# Mutating a nanobody against a DUF4926 domain

A leucine near the N-terminus of the target, a bacterial DUF4926 domain-containing protein, lay where the starting nanobody's framework and CDR3 converged. Beyond it stretched strands bearing both hydrophobic and acidic side chains, bordered by a polar loop. All structures here, and all verdicts on whether binding rose, fell or held, came from computation rather than measurement.

Target: MNFKELETVVLNRDLPEHRLRQGDLGAVVHVYEPDGLEVEFVSASGKTEALVTLKSSDVRAVADGDLVAVRRLDRSA

Starting nanobody: QVQLQESGGGLVQPGGSLRLSCAASGSSVSDYSMGWYRQDPGKGRELVALITTIGRTLYAGSVKGRFTISRDNAKNTVYLEMSSLKPEDTAVYYCNAHRFDRGGNLLTFWGQGTQVTVSS

A model of the two together, with the target as the first chain:
Amino acid sequence: MNFKELETVVLNRDLPEHRLRQGDLGAVVHVYEPDGLEVEFVSASGKTEALVTLKSSDVRAVADGDLVAVRRLDRSA
Amino acid sequence: QVQLQESGGGLVQPGGSLRLSCAASGSSVSDYSMGWYRQDPGKGRELVALITTIGRTLYAGSVKGRFTISRDNAKNTVYLEMSSLKPEDTAVYYCNAHRFDRGGNLLTFWGQGTQVTVSS
Repeated sequence: MNFKELETVVLNRDLPEHRLRQGDLGAVVHVYEPDGLEVEFVSASGKTEALVTLKSSDVRAVADGDLVAVRRLDRSA
Repeated sequence: QVQLQESGGGLVQPGGSLRLSCAASGSSVSDYSMGWYRQDPGKGRELVALITTIGRTLYAGSVKGRFTISRDNAKNTVYLEMSSLKPEDTAVYYCNAHRFDRGGNLLTFWGQGTQVTVSS
């Protein structure tokens, strides 16, 4: 599936190095040919949490049946 | 809702420099990821430069090392410093602001664009 800049995407796998999980929402901010994306993930307050280079297979489009849920970032042990 | 007004475009010789400005009103630029996009004739808009809410930057490969994005919160303005301009940089340049709302919707706002023409 081809993605466009400023499209909302859903992360399809965990990225523990960024404290991100499958289901996290992001915005495509740049598209690299042939299948790369730069994706921005933000907190509910609007602060950037991560800016990550991904393959298009690492994300999916938001679907009409998706329910947006709140996940808190990992707390310290 | 944020409103965006670009300025600073014009005609410049190859190798020249320009500074684009994007003045914002209605909201603070510090609440948004701010970017510059450009549109070549017959193509869609593509990213030139991005500055996130925490100051991380991203540049398209074609402009890296030549263009610099910056944000001045006191003036509520975002800049694009362009140097070593090439004919391929000719385009309409658009300022963009985006953020997620608390419901998870991506909100996107655009200026009306400013023409940059690089030609002898």

Numbering is sequential along each chain, with no antibody scheme applied. Mutations always refer to the nanobody. Each variant was built on, and compared with, the best design so far, called the parent sequence.

## p.Thr53Asp + p.Gly104Val

Thr53 in CDR2 hydrogen-bonded to target Thr48, while Gly104 in CDR3 grazed target Leu25 and Val68. The pair was computed to be unfavorable. Asp53 kept the bonds, and Val104 gained a backbone hydrogen bond to target Thr8 and packing against Leu25 and Val62. However, nanobody Ile54 left target Thr48 and the framework contacts shifted. This variant alone could not apportion the loss.

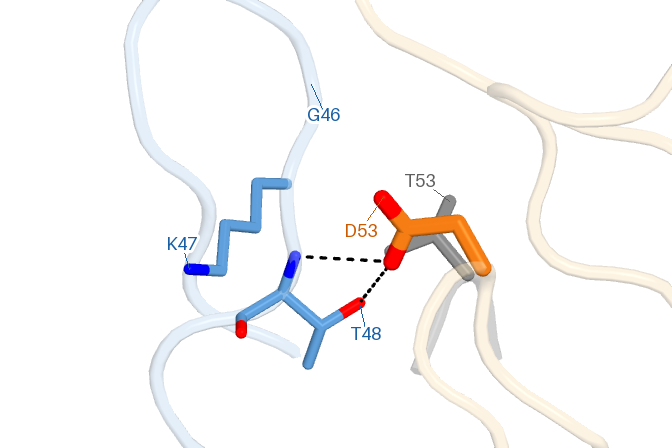
p.Thr53Asp beside target Gly46, Lys47 and Thr48, with the old side chain gray, the new one orange and target residues blue. The close-ups each come from a single predicted structure, whose polar contacts are dashed; the text counts only contacts that most of the models share.

## p.Ser33Thr + p.Arg102Ser

Ser33 in CDR1 hydrogen-bonded to target Glu40, and Arg102 in CDR3 only brushed target Ala44. The variant scored level with the parent sequence, which was retained. Thr33 kept the bond and added packing on Glu40, while Ser102 had no consistent partner. Conserving the hydroxyl probably made the first swap easy to accommodate.

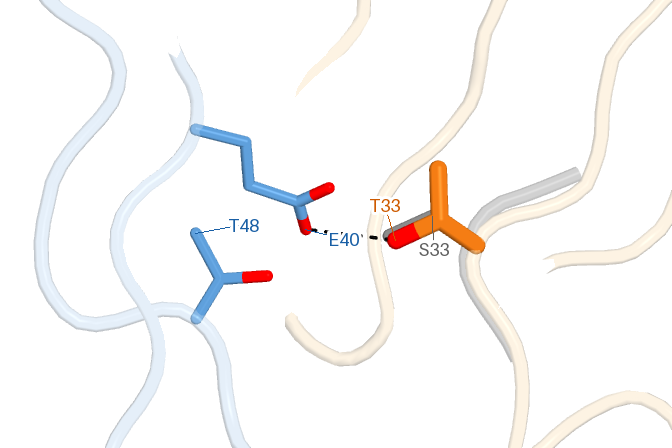
p.Ser33Thr with target Glu40 and Thr48.

## p.Ile54Lys

Ile54 in CDR2 rested against Thr48 in the target's loop. Lysine was predicted to diminish binding sharply. No reliable binding arrangement emerged, leaving the cause uncertain, but a flexible, charged side chain may have been a poor substitute for compact hydrophobic packing near target Lys47.

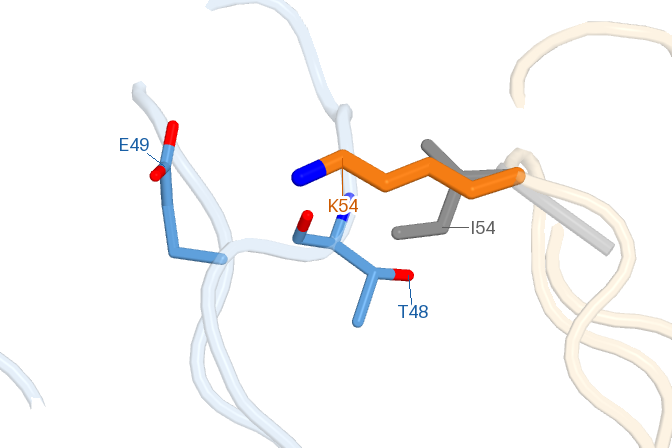
p.Ile54Lys laid onto the parent's pose, with target Thr48 and Glu49.

## p.Leu50Val + p.Ile54Leu

In CDR2, Leu50 leaned on target Val29 and Ile54 on target Thr48. This variant underperformed in silico. Val50 still reached Val29, but Leu54 hardly met Thr48. Moving the side chain's branch point may have loosened that fit, although the shorter Val50 could also have contributed.

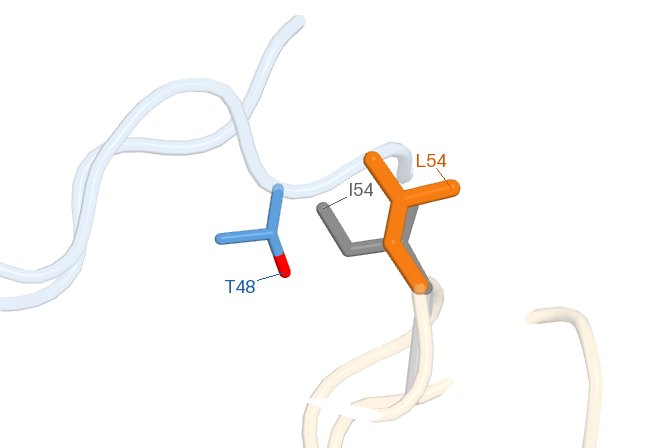
p.Ile54Leu next to target Thr48.

## p.Gly104Val

Gly104, with its glancing approach to target Leu25 and Val68, was now changed alone. The mutation was predicted to boost binding and entered the parent sequence. Val104 packed on target Leu25 and Val62 and made a backbone hydrogen bond to Thr8, while nanobody Thr53 gained a bond to the target's Gly46 backbone. Valine probably covered a hydrophobic patch that glycine left bare. This also implicated Asp53 in the first variant's loss.

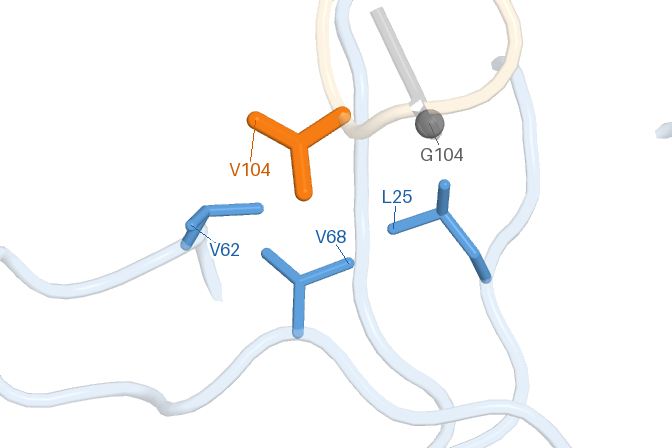
p.Gly104Val among target Leu25, Val62 and Val68.

## p.Thr52Ser + p.Leu106Ile

Thr52 in CDR2 touched target Thr48, and Leu106 in CDR3 lay over target Leu6 and Ala27. The variant scored below the parent sequence. Both replacements kept those partners, and Ile106 added target Glu7. Yet the nanobody's Tyr37, Leu47 and Phe100 each lost contact elsewhere, suggesting that these conservative swaps subtly altered its seating.

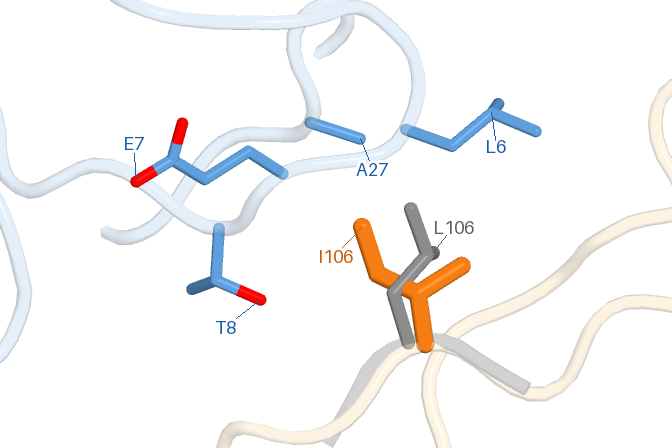
p.Leu106Ile with target Leu6, Glu7, Thr8 and Ala27.

## p.Ser33Thr + p.His98Phe

Ser33 and CDR3's His98 both hydrogen-bonded to target Glu40, and His98 also touched target Leu6. The combination outperformed the parent sequence in silico and replaced it. Phe98 gave up the bond but spread across target Leu6, Ala27 and Val29, while Thr33 still held Glu40. Some framework contacts with target Glu5 and Leu6 disappeared. Since Thr33 had appeared in a neutral pair, better hydrophobic coverage by Phe98 was the likelier explanation, though it was never tested alone.

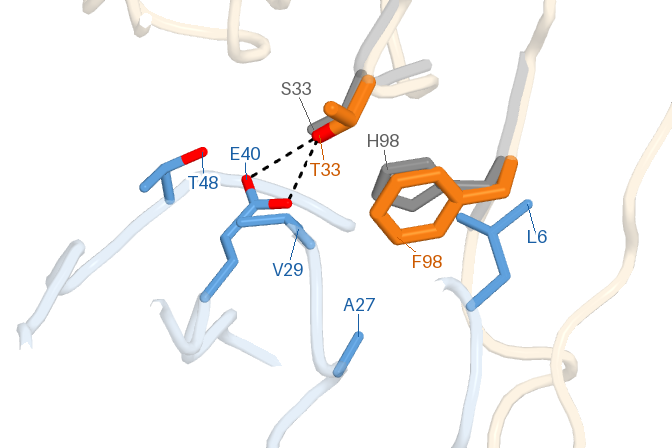
p.Ser33Thr + p.His98Phe with target Leu6, Ala27, Val29, Glu40 and Thr48.

## p.Asp31Thr + p.Val104Ser

Asp31 in CDR1 skimmed target Ser45 and Gly46, whereas Val104 engaged target Thr8, Leu25, Val62 and Val68. The changes were computed to be strongly unfavorable. Thr31 remained peripheral, but Ser104 lost both the backbone bond and the close packing. A small polar side chain probably suited this hydrophobic patch poorly.

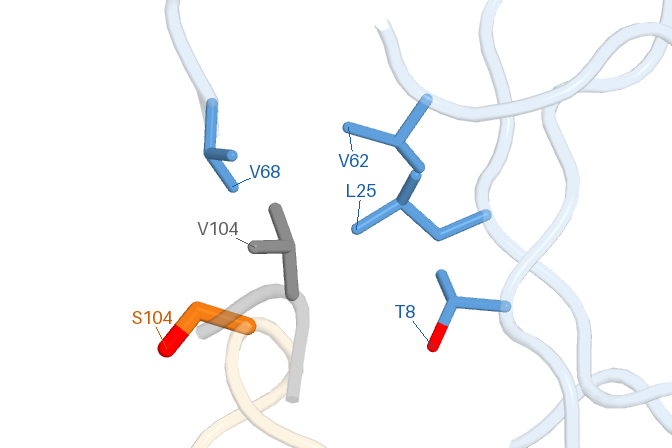
p.Val104Ser with target Thr8, Leu25, Val62 and Val68.

## p.Phe98Asp + p.Leu106Tyr

Phe98 and Leu106 shared target Leu6 and Ala27, with Phe98 extending to Val29. The variant scored far below the parent sequence, and no dependable pose was found. Aspartate would have put a negative charge on a hydrophobic surface near target Glu40, and tyrosine may have been too bulky. Either could have been responsible.

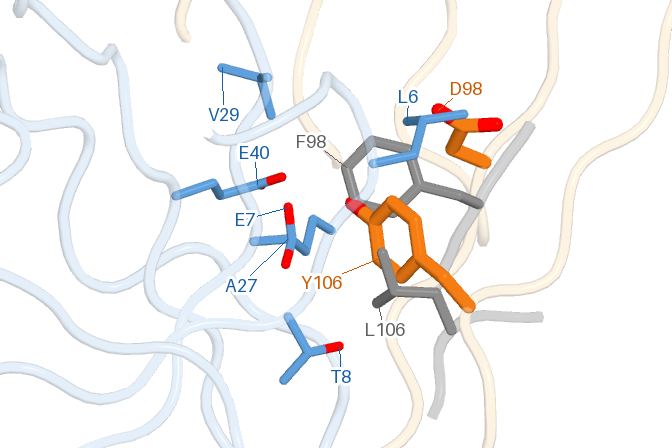
p.Phe98Asp + p.Leu106Tyr with target Leu6, Glu7, Thr8, Ala27, Val29 and Glu40.

## p.Leu58Met

Leu58 in CDR2 lay against target Glu38. Methionine was predicted to diminish binding. It touched both His30 and Glu38 of the target, so lost contacts did not explain the result. Its more flexible chain may have cost more to immobilize.

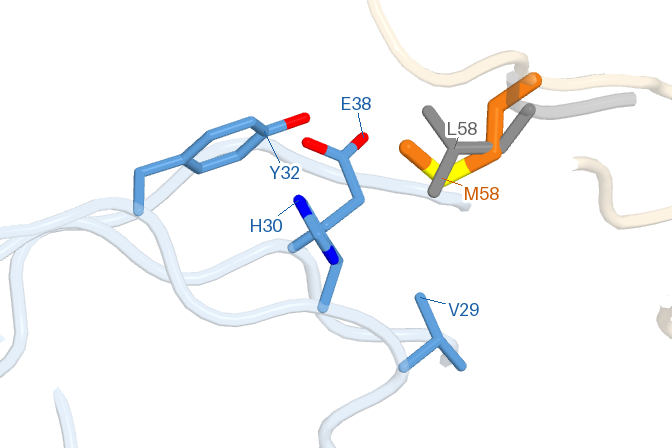
p.Leu58Met near target Val29, His30, Tyr32 and Glu38.

## p.Thr53Pro + p.Ile54Leu

Thr53 hydrogen-bonded to target Gly46 and Thr48, while Ile54 packed on target Lys47 and Thr48. The pair was computed to be unfavorable. Pro53, lacking both a hydroxyl and a backbone NH, made none of those bonds. Nanobody Thr52 and Leu54 traded target Thr48 for Glu49, and the new bonds there apparently failed to compensate.

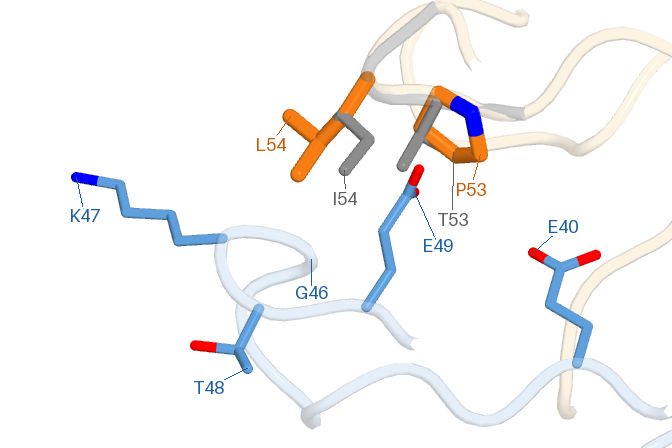
p.Thr53Pro + p.Ile54Leu with target Glu40, Gly46, Lys47, Thr48 and Glu49.

## p.Asn96Ser + p.Leu106Phe

In CDR3, Asn96 lightly touched target Leu6, and Leu106 covered target Leu6 and Ala27. The variant underperformed badly in silico, yielding no trustworthy complex. Together with the tyrosine variant, this suggested little room for a ring at position 106, although both carried a second mutation.

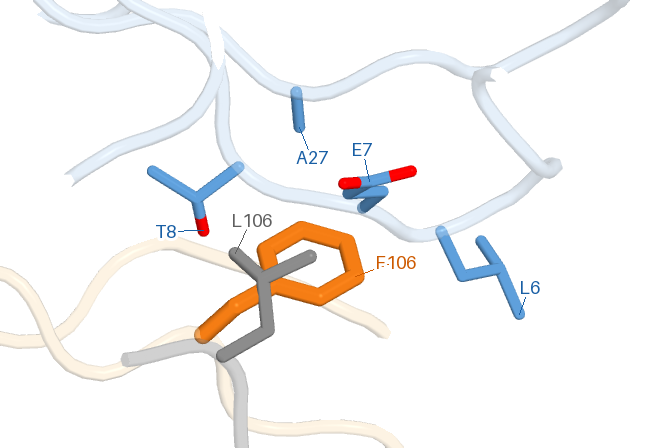
p.Leu106Phe with target Leu6, Glu7, Thr8 and Ala27.

## p.Val104Gly + p.Leu106Ile

Val104 sat against target Leu25, Val62 and Val68, and Leu106 against target Leu6 and Ala27. Predicted binding diminished. Ile106 again added target Glu7, and Gly104 kept the backbone bond to target Thr8 but lost the packing. That bond alone seemed insufficient, though isoleucine may have shared the blame.

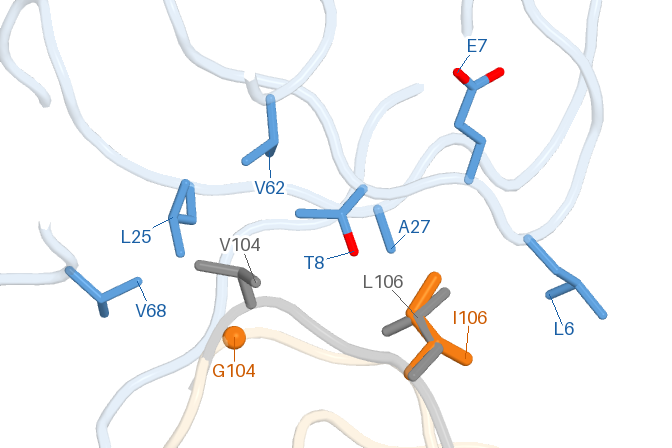
p.Val104Gly + p.Leu106Ile with target Leu6, Glu7, Thr8, Leu25, Ala27, Val62 and Val68.

## p.Arg99Lys + p.Phe100Leu

Arg99 in CDR3 grazed target Ala44 and Ser45, while Phe100 spanned target Thr8, Gly26, Ala27 and Val42. This variant scored below the parent sequence. Lys99 had no lasting contact, and Leu100 reached target Leu25 but abandoned Ala27 and Val42. A flat ring probably fitted better over the open surface left by target Gly26.

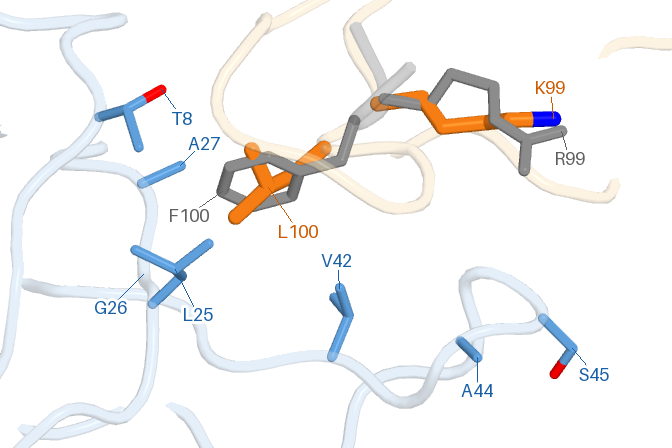
p.Arg99Lys + p.Phe100Leu with target Thr8, Leu25, Gly26, Ala27, Val42, Ala44 and Ser45.

## p.Thr33Ser + p.Val104Gly

Thr33 bonded to and packed on target Glu40, and Val104 occupied the patch around target Leu25. Restoring both starting residues was computed to be unfavorable. Ser33 preserved the hydrogen bond, whereas Gly104 lost its packing and its bond to target Thr8. Removing valine was the more plausible cause.

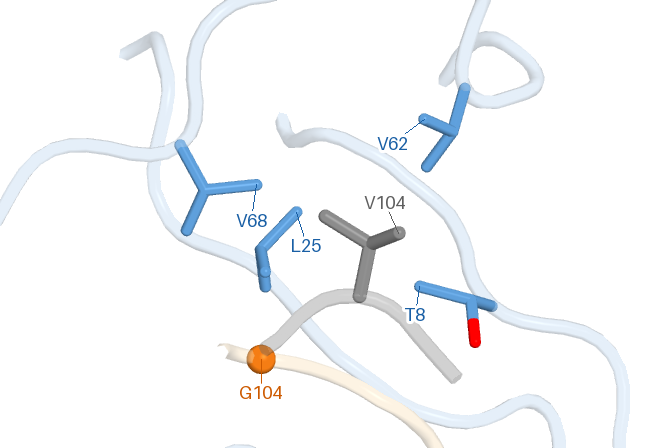
p.Val104Gly with target Thr8, Leu25, Val62 and Val68.

## p.Arg102Ser + p.Val104Gly

Arg102 lay at the fringe by target Ala44, while Val104 held target Thr8 and the adjoining hydrophobic patch. The pair was predicted to diminish binding severely. Ser102 found no regular partner, and Gly104 merely skimmed target Leu25 and Val68. Losing valine probably mattered, but the contacts did not explain the larger drop, especially as Ser102 had earlier seemed tolerated.

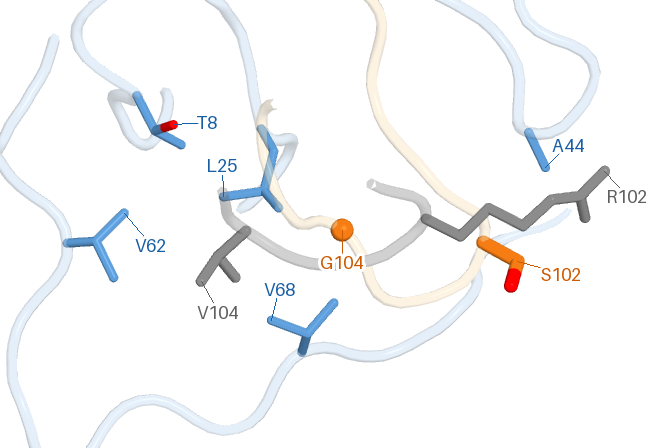
p.Arg102Ser + p.Val104Gly with target Thr8, Leu25, Ala44, Val62 and Val68.

## p.Thr52His

Thr52 nestled against target Thr48. With histidine there, the nanobody scored far below the parent sequence and could not be placed with confidence. The variant carrying serine had kept this contact and suffered less, so the ring may have overfilled a tight space.

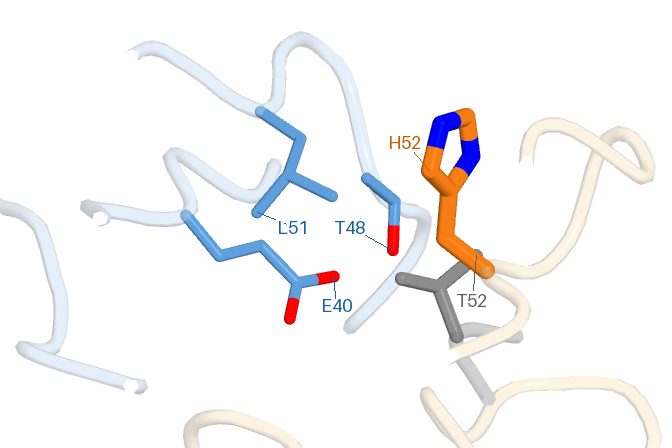
p.Thr52His near target Glu40, Thr48 and Leu51.

## p.Phe100Val

Phe100 bridged target Thr8, Gly26, Ala27 and Val42. Valine was computed to be highly unfavorable, and it retained only Val42. Its variant fell further than the one carrying leucine, suggesting that this position needed reach and surface area as well as hydrophobicity.

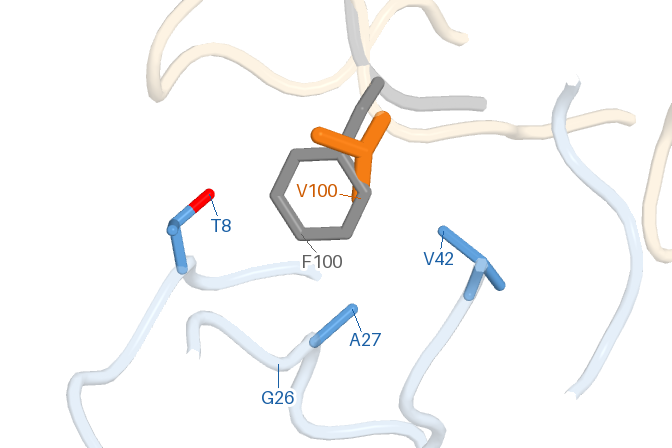
p.Phe100Val with target Thr8, Gly26, Ala27 and Val42.

## p.Asp31Tyr + p.Thr108Ile

Asp31 brushed target Ser45 and Gly46, and Thr108 in CDR3 scarcely reached target Leu6. The variant outperformed the parent sequence in silico, and both mutations were kept. Ile108 packed on Leu6, while Tyr31 had no persistent target contact. Closer hydrophobic cover of Leu6 was the likelier benefit, although neither mutation was isolated.

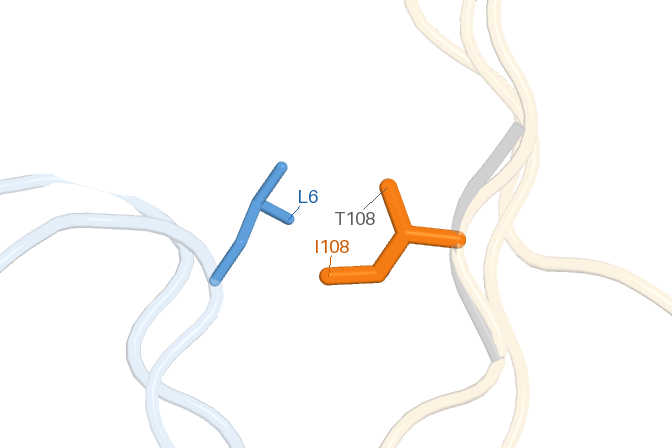
p.Thr108Ile beside target Leu6.

## The resulting nanobody

The best design carried p.Asp31Tyr + p.Ser33Thr + p.His98Phe + p.Gly104Val + p.Thr108Ile. It scored far above the starting nanobody, with a confidently predicted interface.

Final sequence: QVQLQESGGGLVQPGGSLRLSCAASGSSVSYYTMGWYRQDPGKGRELVALITTIGRTLYAGSVKGRFTISRDNAKNTVYLEMSSLKPEDTAVYYCNAFRFDRGVNLLIFWGQGTQVTVSS

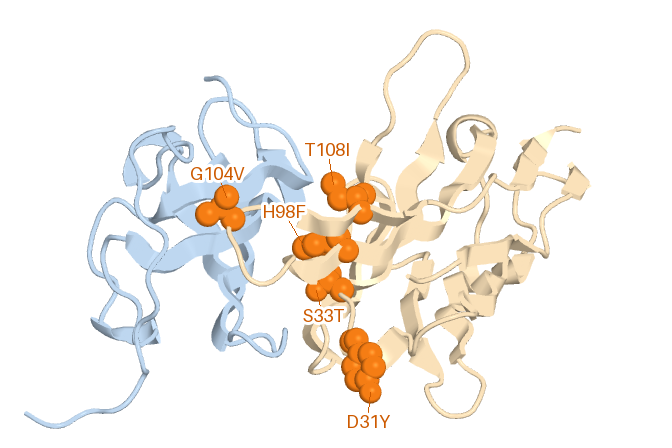
The whole final complex, with the target pale blue, the nanobody pale orange and side chains differing from the start as orange spheres.

## What this target wants from a binder

The predictions favored broad hydrophobic coverage by CDR3. Nanobody Phe98, Leu106 and Ile108, with framework Trp110, surrounded target Leu6. The preferred side chain at 100 was a large aromatic spanning target Thr8 to Val42, and at 104 a valine against target Leu25 and Val62.

Elsewhere, they favored a small hydroxyl-bearing residue at 33 for target Glu40, and Thr52, Thr53 and Ile54 around target Thr48. Leucines at 50 and 58 remained the preferred cover for target Val29, His30 and Glu38.

The clearest things to avoid, each tested alone, were histidine at 52, lysine at 54, methionine at 58, valine at 100 and glycine at 104. Paired mutations also argued, less firmly, against aspartate or proline at 53, aspartate at 98, serine at 104, and isoleucine or an aromatic ring at 106.